Q: The target is a thioredoxin-like fold domain-containing protein from an Actinomycetota bacterium.

Target sequence: MQIQFLYFDGCPAWQGGLENLKQALKQSNLSEDFETVKIETDDEAKKHHFIGSPTIRVDGEDIDPAAQGQTISRKGCRIYKTPEGIKGEPTVQMITEVIKKKL

Starting binder sequence: NPSEYEENLRQAAKDLINFIKQNPDYKDVAEAVKILAKNYKISPRDLILKARRYFEKKGDKKKVELLDEILKQQ

Backbone model:
Amino acid sequence: MQIQFLYFDGCPAWQGGLENLKQALKQSNLSEDFETVKIETDDEAKKHHFIGSPTIRVDGEDIDPAAQGQTISRKGCRIYKTPEGIKGEPTVQMITEVIKKKL
Amino acid sequence: NPSEYEENLRQAAKDLINFIKQNPDYKDVAEAVKILAKNYKISPRDLILKARRYFEKKGDKKKVELLDEILKQQ
Repeated sequence: MQIQFLYFDGCPAWQGGLENLKQALKQSNLSEDFETVKIETDDEAKKHHFIGSPTIRVDGEDIDPAAQGQTISRKGCRIYKTPEGIKGEPTVQMITEVIKKKL
Repeated sequence: NPSEYEENLRQAAKDLINFIKQNPDYKDVAEAVKILAKNYKISPRDLILKARRYFEKKGDKKKVELLDEILKQQ
């Protein structure tokens, strides 16, 4: 299982997203060893197909099904529709649900 | 820095516009405004007005009305 965390520093919600990823990995008894990519330019966003901060991928797939059909790569903030409401980062539950399906 | 504020506002408006195109629900958009204004350290009112201008130029009356309703609560 390959996990990537991609972020843009200008969107402070990345810190909460990182903590949620770490907690999801811990709850799943997985290593907290994952790839982290800092996006600093729109060109880097394009290269990584980055649709906004923070982004979490498991085996190259975005953890949020709503990301399907998103083709615009940009250095910007992302909005997640979560069971807990609209947030700037994915919840621990969103991340653990994807991890659970891959286990 | 006024240049930083304007750049943040421009980027926040792009993010909000993209969100509204896919999620035109009043409650969702109102919450997205709060999150983006906080993250980009900009006025919610400025953000709403900038996104409204985009949809107005596109002739999208429903989205303009949506943003006007949210603006009313600011």

A: All the structures and effects discussed here are predicted by models, and none has been checked by experiment.

Q: What does Y to N at position 40 of the binder do?

A: It is predicted to be neutral. Y40, in helix 2, lies against the target's C77 and hydrogen-bonds to its backbone. The smaller asparagine keeps the contact but loses the bond, while the binder's N23 gains one to target K81, which may compensate. The starting design remains the reference.

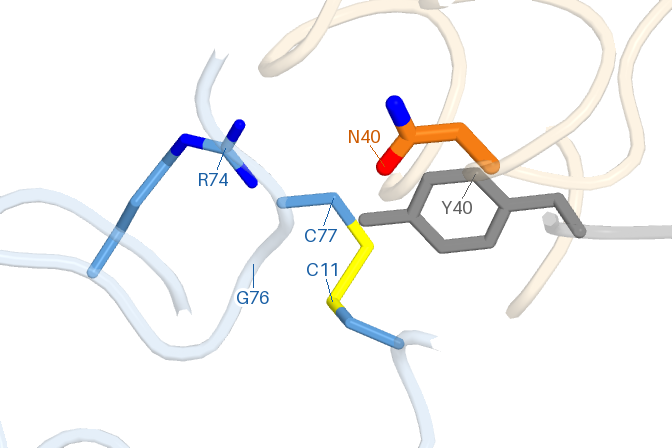
Y to N at position 40 near target C11, R74, G76 and C77, with the old side chain gray, the new one orange and target residues blue. Dashes in these pictures mark polar contacts in a single prediction; the text counts only contacts that most of the models share.

Q: What about D to K at position 15?

A: This mutant ranks higher and becomes the reference. D15, in helix 1, forms a salt bridge with target R74 and a hydrogen bond to the C77 backbone. Lysine gives up the bridge but bonds to the target backbone at both I51 and C77, and the binder's E7 takes over the pairing with R74. A long side chain ending in a hydrogen-bond donor probably suits these backbone carbonyls.

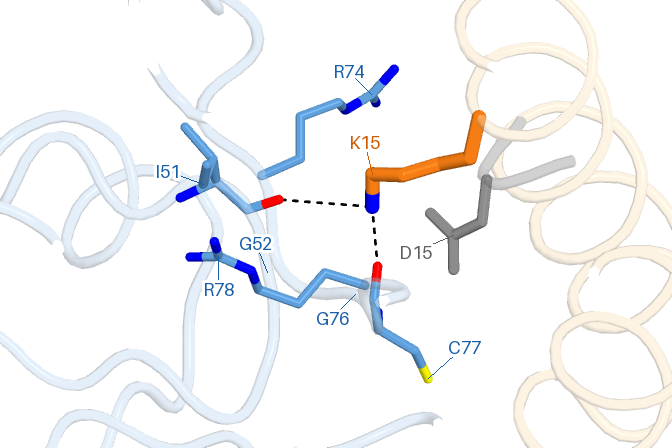
D to K at position 15, with target I51, R74 and C77.

Q: How does the binder take E to W at position 31 with L to W at position 36?

A: It ranks far lower. E31 rests against target I86 and hydrogen-bonds to its backbone, and L36 meets target I79. The mutant has no reliable predicted placement, so its contacts are unknown. Two bulky rings may crowd this face of helix 2, though neither can be blamed individually.

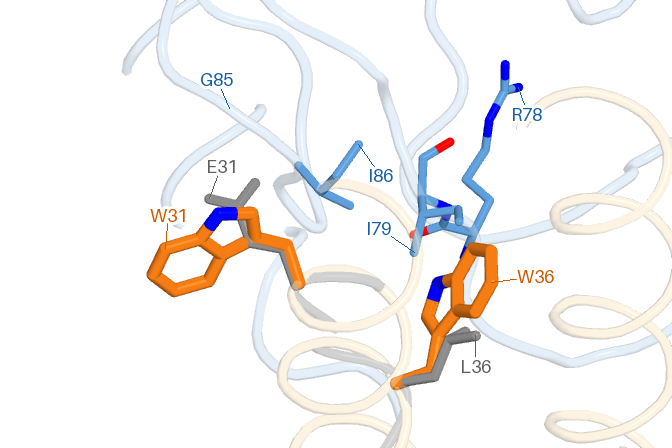
E to W at position 31 and L to W at position 36, overlaid on the reference pose near target I79 and I86.

Q: And E to L at position 7 with D to S at position 28?

A: The pair is predicted to be neutral, and the reference stands. Binder E7 loses its salt bridge to target R74, and D28 its bridge to target K81. The binder's Q11 and N23 pick up contacts with those same residues, so these charge pairs appear replaceable.

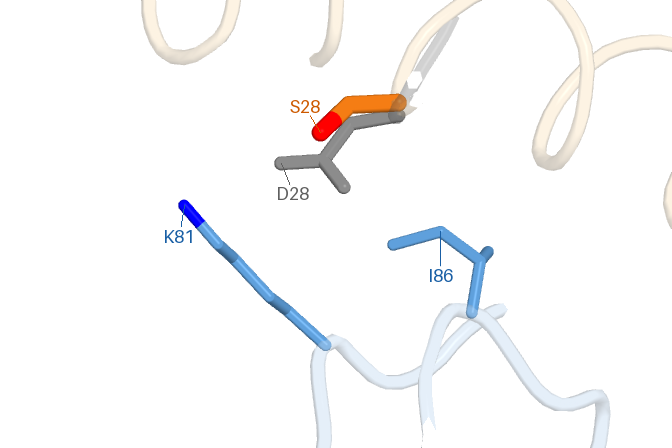
D to S at position 28, with target K81 and I86.

Q: Does N to D at position 23 matter?

A: The ranking is essentially unchanged, so it is not kept. Neither side chain at this loop position makes lasting contact with the target. Binder N39 slips away from target P12 at no apparent cost.

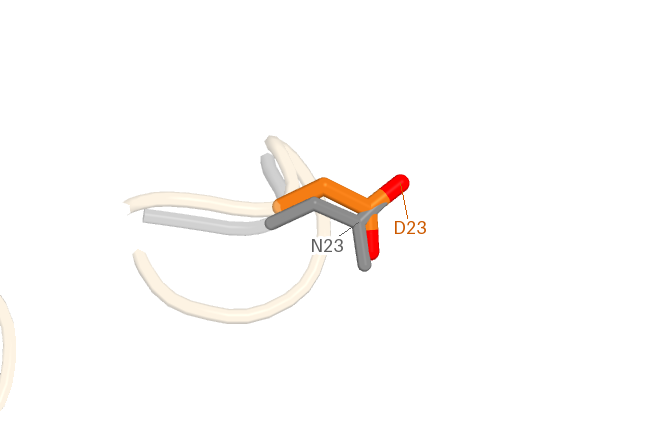
N to D at position 23, with no target residue near enough to show.

Q: What comes of Q to N at position 11 with Q to S at position 22?

A: Together they are predicted to be beneficial, giving a new reference. Q11 hydrogen-bonds to the backbone of target K75, whereas the shorter N11 bonds to target R74. Position 22 stays clear of the target either way. Binder N23 gains a bond to target K81, but E7 loses its salt bridge and nears the similarly charged target D42, and K15 loses its bond to target C77. These mixed changes do not clearly explain the gain.

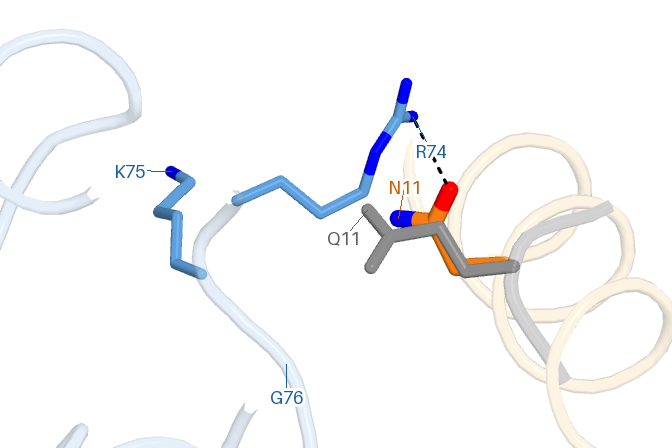
Q to N at position 11, with target R74, K75 and G76.

Q: What happens with D to E at position 28, A to L at position 32 and I to L at position 35?

A: This mutant is predicted to destabilize the complex strongly. E28 keeps the salt bridge to target K81. L32 presses on target I79 and I86, which alanine only grazes, while L35 loses the hold that isoleucine has on I79 and shifts toward target G88. In helix 1, K15 trades its bond to target I51 for one to C77. Extra bulk on helix 2 may displace the binder, but no substitution is isolated.

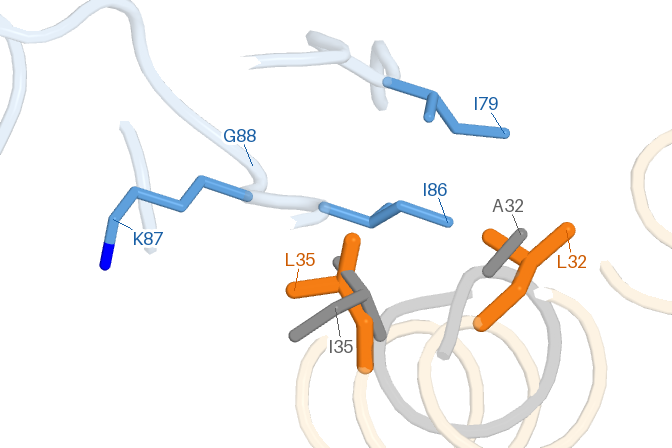
A to L at position 32 and I to L at position 35, with target I79, I86, K87 and G88.

Q: How about N to D at position 18 with E to S at position 31?

A: The predicted effect is neutral, and neither is adopted. Position 18 has no persistent partner before or after. S31 still touches target I86 but loses glutamate's hydrogen bond to its backbone, which suggests that bond is dispensable.

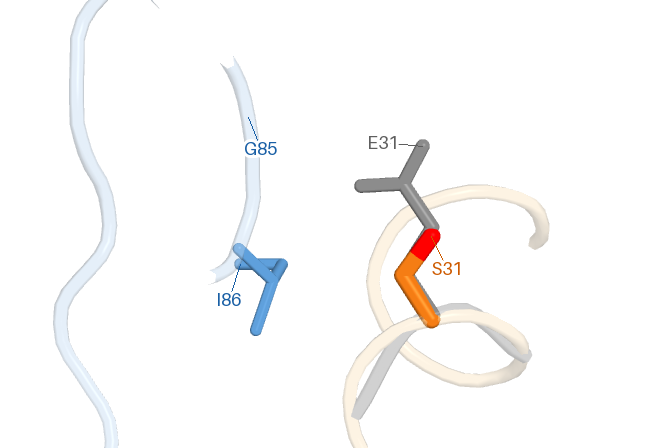
E to S at position 31, with target G85 and I86.

Q: What about K to E at position 14, D to Q at position 28 and A to H at position 32?

A: The mutant ranks much lower and cannot be placed on the target with confidence. In the reference, K14 sits near the like-charged target R74, so glutamate might seem a good match. But Q28 lacks the charge to pair with target K81, and H32 adds bulk beside target I79 and I86. Crowding at position 32 is plausible but unproven.

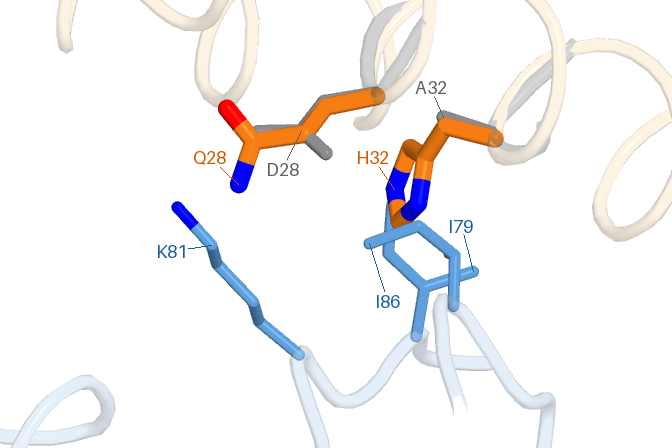
D to Q at position 28 and A to H at position 32, overlaid on the reference pose near target I79, K81 and I86.

Q: And E to Q at position 31, I to Y at position 35 and Y to K at position 40?

A: These are predicted to be highly deleterious, leaving no trustworthy arrangement of the complex. In the reference, E31 contacts target I86, I35 nestles among I79, I86 and K87, and Y40 covers G76 and C77. Tyrosine may be too large for the site at 35, and K40 brings positive charge toward an already basic loop. Their effects cannot be separated.

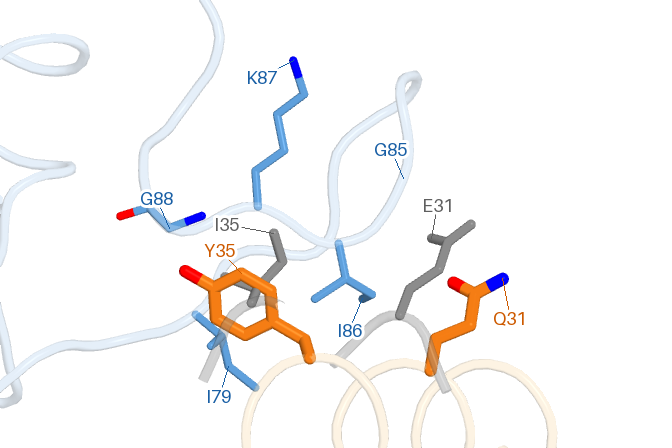
I to Y at position 35 and E to Q at position 31, with target I79, I86 and K87.

Q: What does E to L at position 31 with I to D at position 35 give?

A: It ranks far below the reference, and its position on the target is uncertain. L31 cannot make glutamate's hydrogen bond, though serine manages without it. The likelier problem is D35, which would put a charge against the hydrophobic side chains of target I79 and I86.

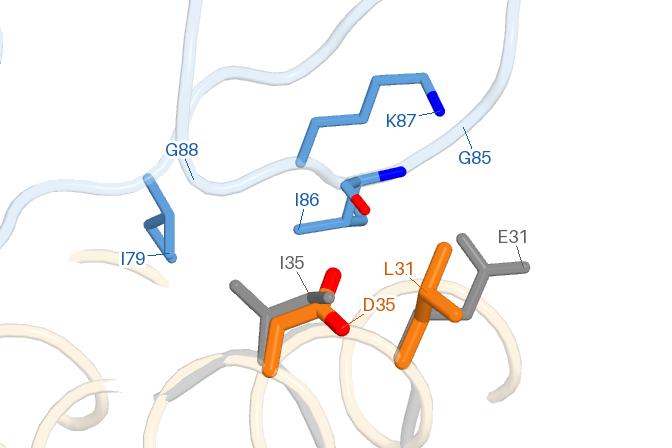
I to D at position 35 and E to L at position 31, overlaid on the reference pose near target I79, I86 and K87.

Q: How does E to I at position 31 with Y to V at position 40 fare?

A: It is predicted to destabilize the complex. I31 keeps contact with target I86 without the backbone bond. V40 only brushes target C77, losing tyrosine's hydrogen bond there and its contact with G76. Since asparagine is tolerated without that bond in the starting design, the cost may lie in weaker contact with C77, or in isoleucine at 31.

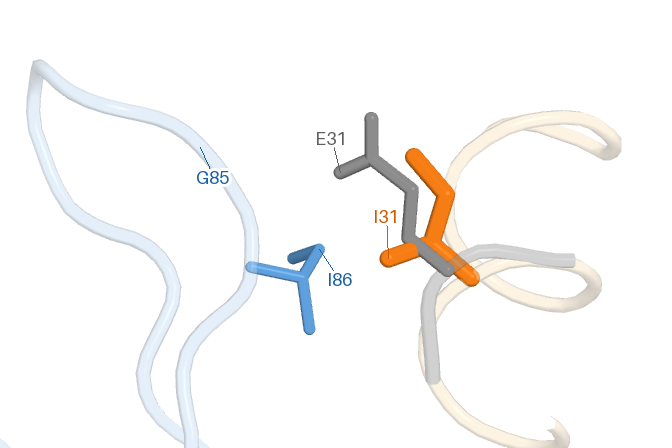
E to I at position 31, with target G85 and I86.

Q: What about N to D at position 18, I to V at position 35 and Y to Q at position 40?

A: The combination is predicted to stabilize the complex and becomes the reference. D18 now reaches target Q70. V35 keeps isoleucine's contacts with target I79, I86 and K87, and Q40 preserves tyrosine's with G76 and C77, including the backbone bond. Binder E7 moves away from target D42 and pairs with K75, while N11 switches its bond from target R74 to S73. Smaller side chains on helix 2 may let helix 1 settle better, but the credit belongs to the set.

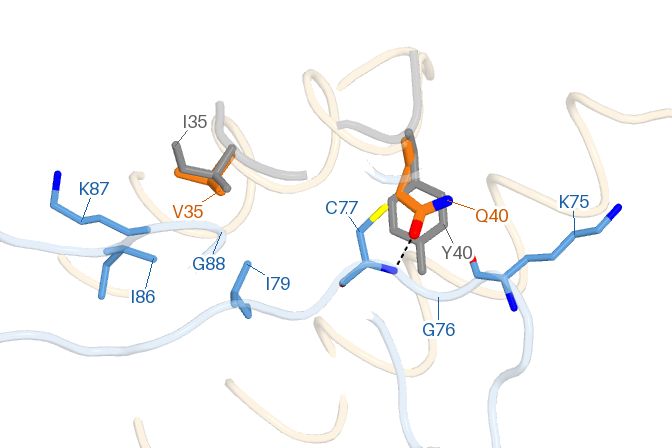
I to V at position 35 and Y to Q at position 40, with target G76, C77, I79, I86 and K87.

Q: On this reference, what does N to D at position 23 do?

A: It is again predicted to be neutral and is left out. N23 only skims target K81, and aspartate forms no lasting salt bridge with it.

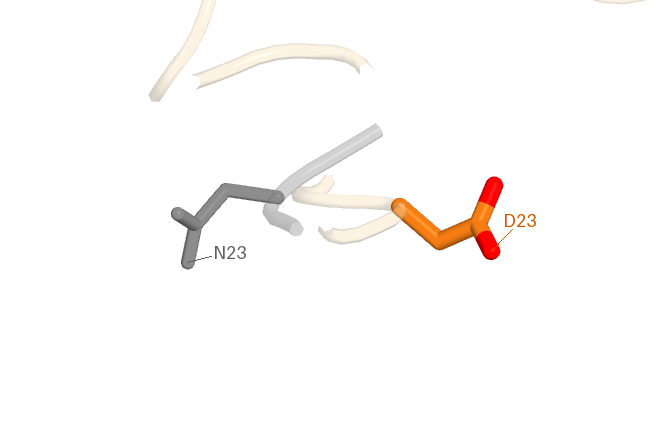
N to D at position 23, with the earlier binder overlaid on the new pose and no target residue in range.

Q: And E to S at position 31 by itself?

A: It ranks level with the reference, which keeps E31. Serine retains the contact with target I86 and drops the backbone hydrogen bond, more direct evidence that this bond adds little.

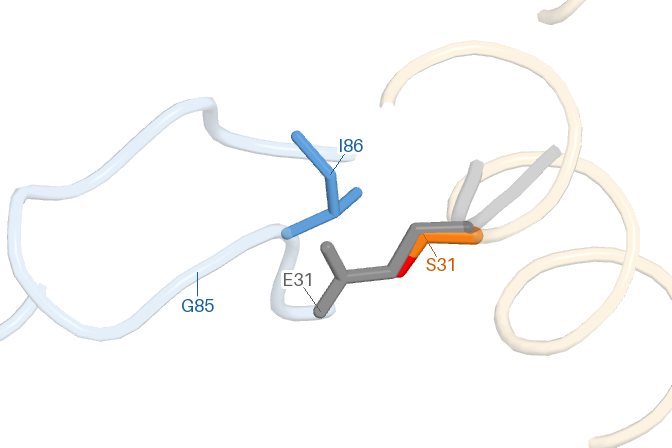
E to S at position 31, beside target G85 and I86.

Q: What about K to Q at position 14?

A: The prediction is neutral, so K14 stays. Glutamine settles against target T71, which lysine hardly reaches, but that contact alone does not move the ranking.

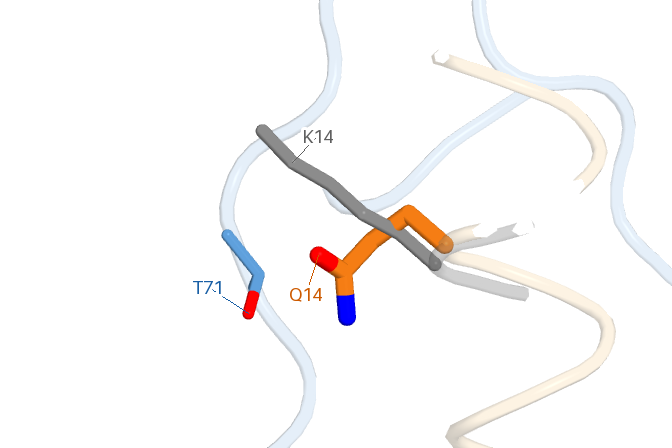
K to Q at position 14, with target T71.

Q: What follows from N to G at position 11, V to F at position 35 and L to M at position 36?

A: The mutant ranks far lower. G11 loses asparagine's hydrogen bond to target S73 and its contacts with K75 and G76, and glycine also tends to weaken helices. M36 still meets target I79, but F35 leaves I79 and shifts toward G88, as leucine does there. Either the loss at 11 or the bulk at 35 could account for the drop.

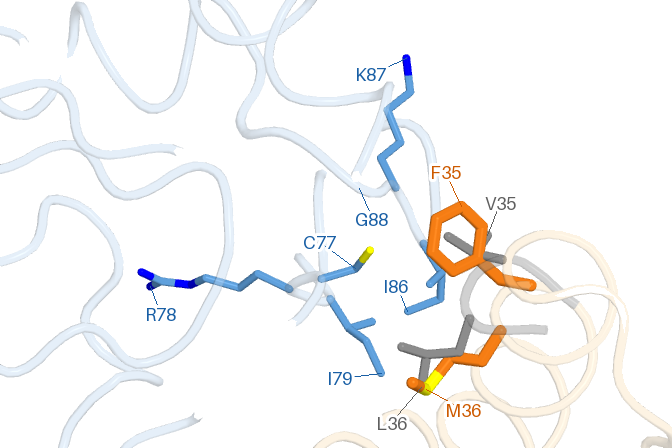
V to F at position 35 and L to M at position 36, with target I79, I86, K87 and G88.

Q: How about K to Q at position 14, S to Q at position 22 and N to L at position 39?

A: This mutant ranks higher and replaces the reference. Q14 lies against target T71. Q22, the starting residue restored, hydrogen-bonds to the target backbone at A66 and Q68, where serine makes no contact. L39 keeps asparagine's contacts with target P12 and C77 and adds G88, a largely nonpolar patch that should suit leucine. Binder K15 and D18 also gain bonds to target T71. Because Q14 alone is neutral, the gain probably involves Q22, L39 or both.

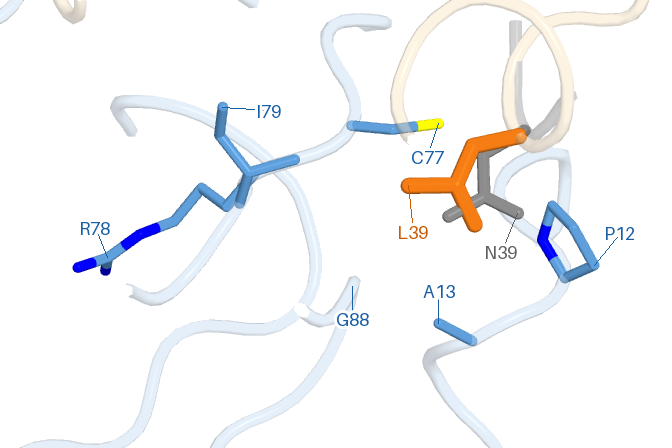
N to L at position 39, with target P12, C77, I79 and G88.

Q: What does E to A at position 56 do?

A: It is predicted to be neutral and is not carried forward. This helix 3 position does not engage the target with either side chain.

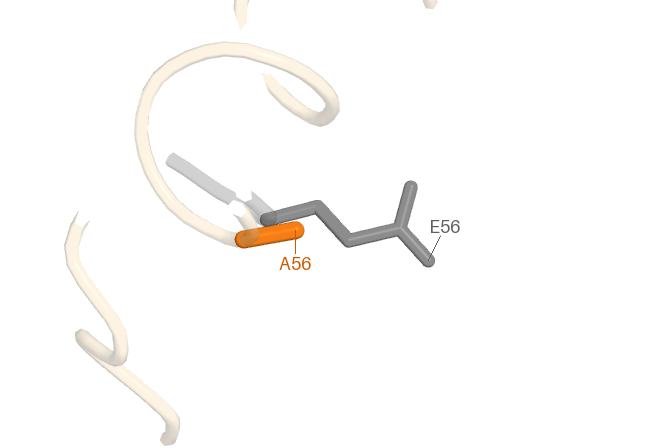
E to A at position 56, with no target residue close enough to draw.

Q: Which design is best overall?

A: It is the reference carrying N11, Q14, K15, D18, V35, L39 and Q40, with position 22 back at glutamine. It ranks far above the start, and its interface is predicted with confidence.

Final binder sequence: NPSEYEENLRNAAQKLIDFIKQNPDYKDVAEAVKVLAKLQKISPRDLILKARRYFEKKGDKKKVELLDEILKQQ

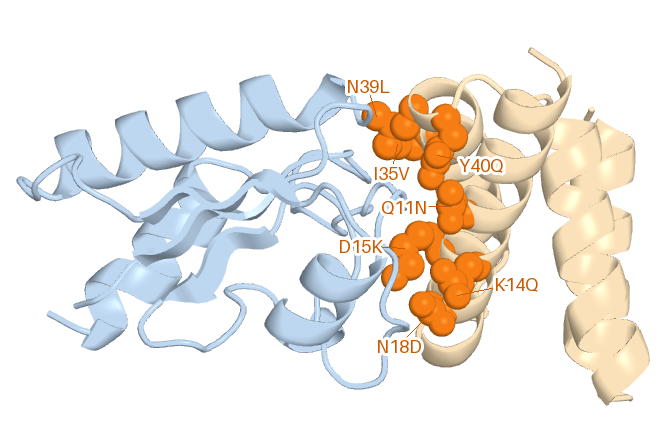
The whole final complex, with the target pale blue, the binder pale orange and side chains that differ from the start as orange spheres.

Q: What does this target want from a binder?

A: The predictions favor a mostly polar helix 1 that hydrogen-bonds to the target's backbone. Lysine at 15, the only substitution beneficial on its own, reaches target I51 and T71. Aspartate at 18 also bonds to T71, glutamine at 22 reaches A66 and Q68, and binder N11 and E7 lie against target K75.

They also favor a snug hydrophobic patch, with binder F19, V35 and L36 against target I79 and its surroundings, and L39 against P12 and C77. Position 35 does best with valine or isoleucine, position 32 with alanine, and position 40 with a polar group able to stay against C77, such as glutamine. The salt bridge from binder D28 and the hydrogen bond from E31 appear optional, and the substitutions at 23 and 56 make little difference.

The predictions argue against bulk at 32, tryptophans at 31 and 36, aromatic or charged residues or leucine at 35, valine or lysine at 40, and glycine at 11. Each of these appears only alongside other substitutions, so they are patterns to be wary of rather than isolated causes.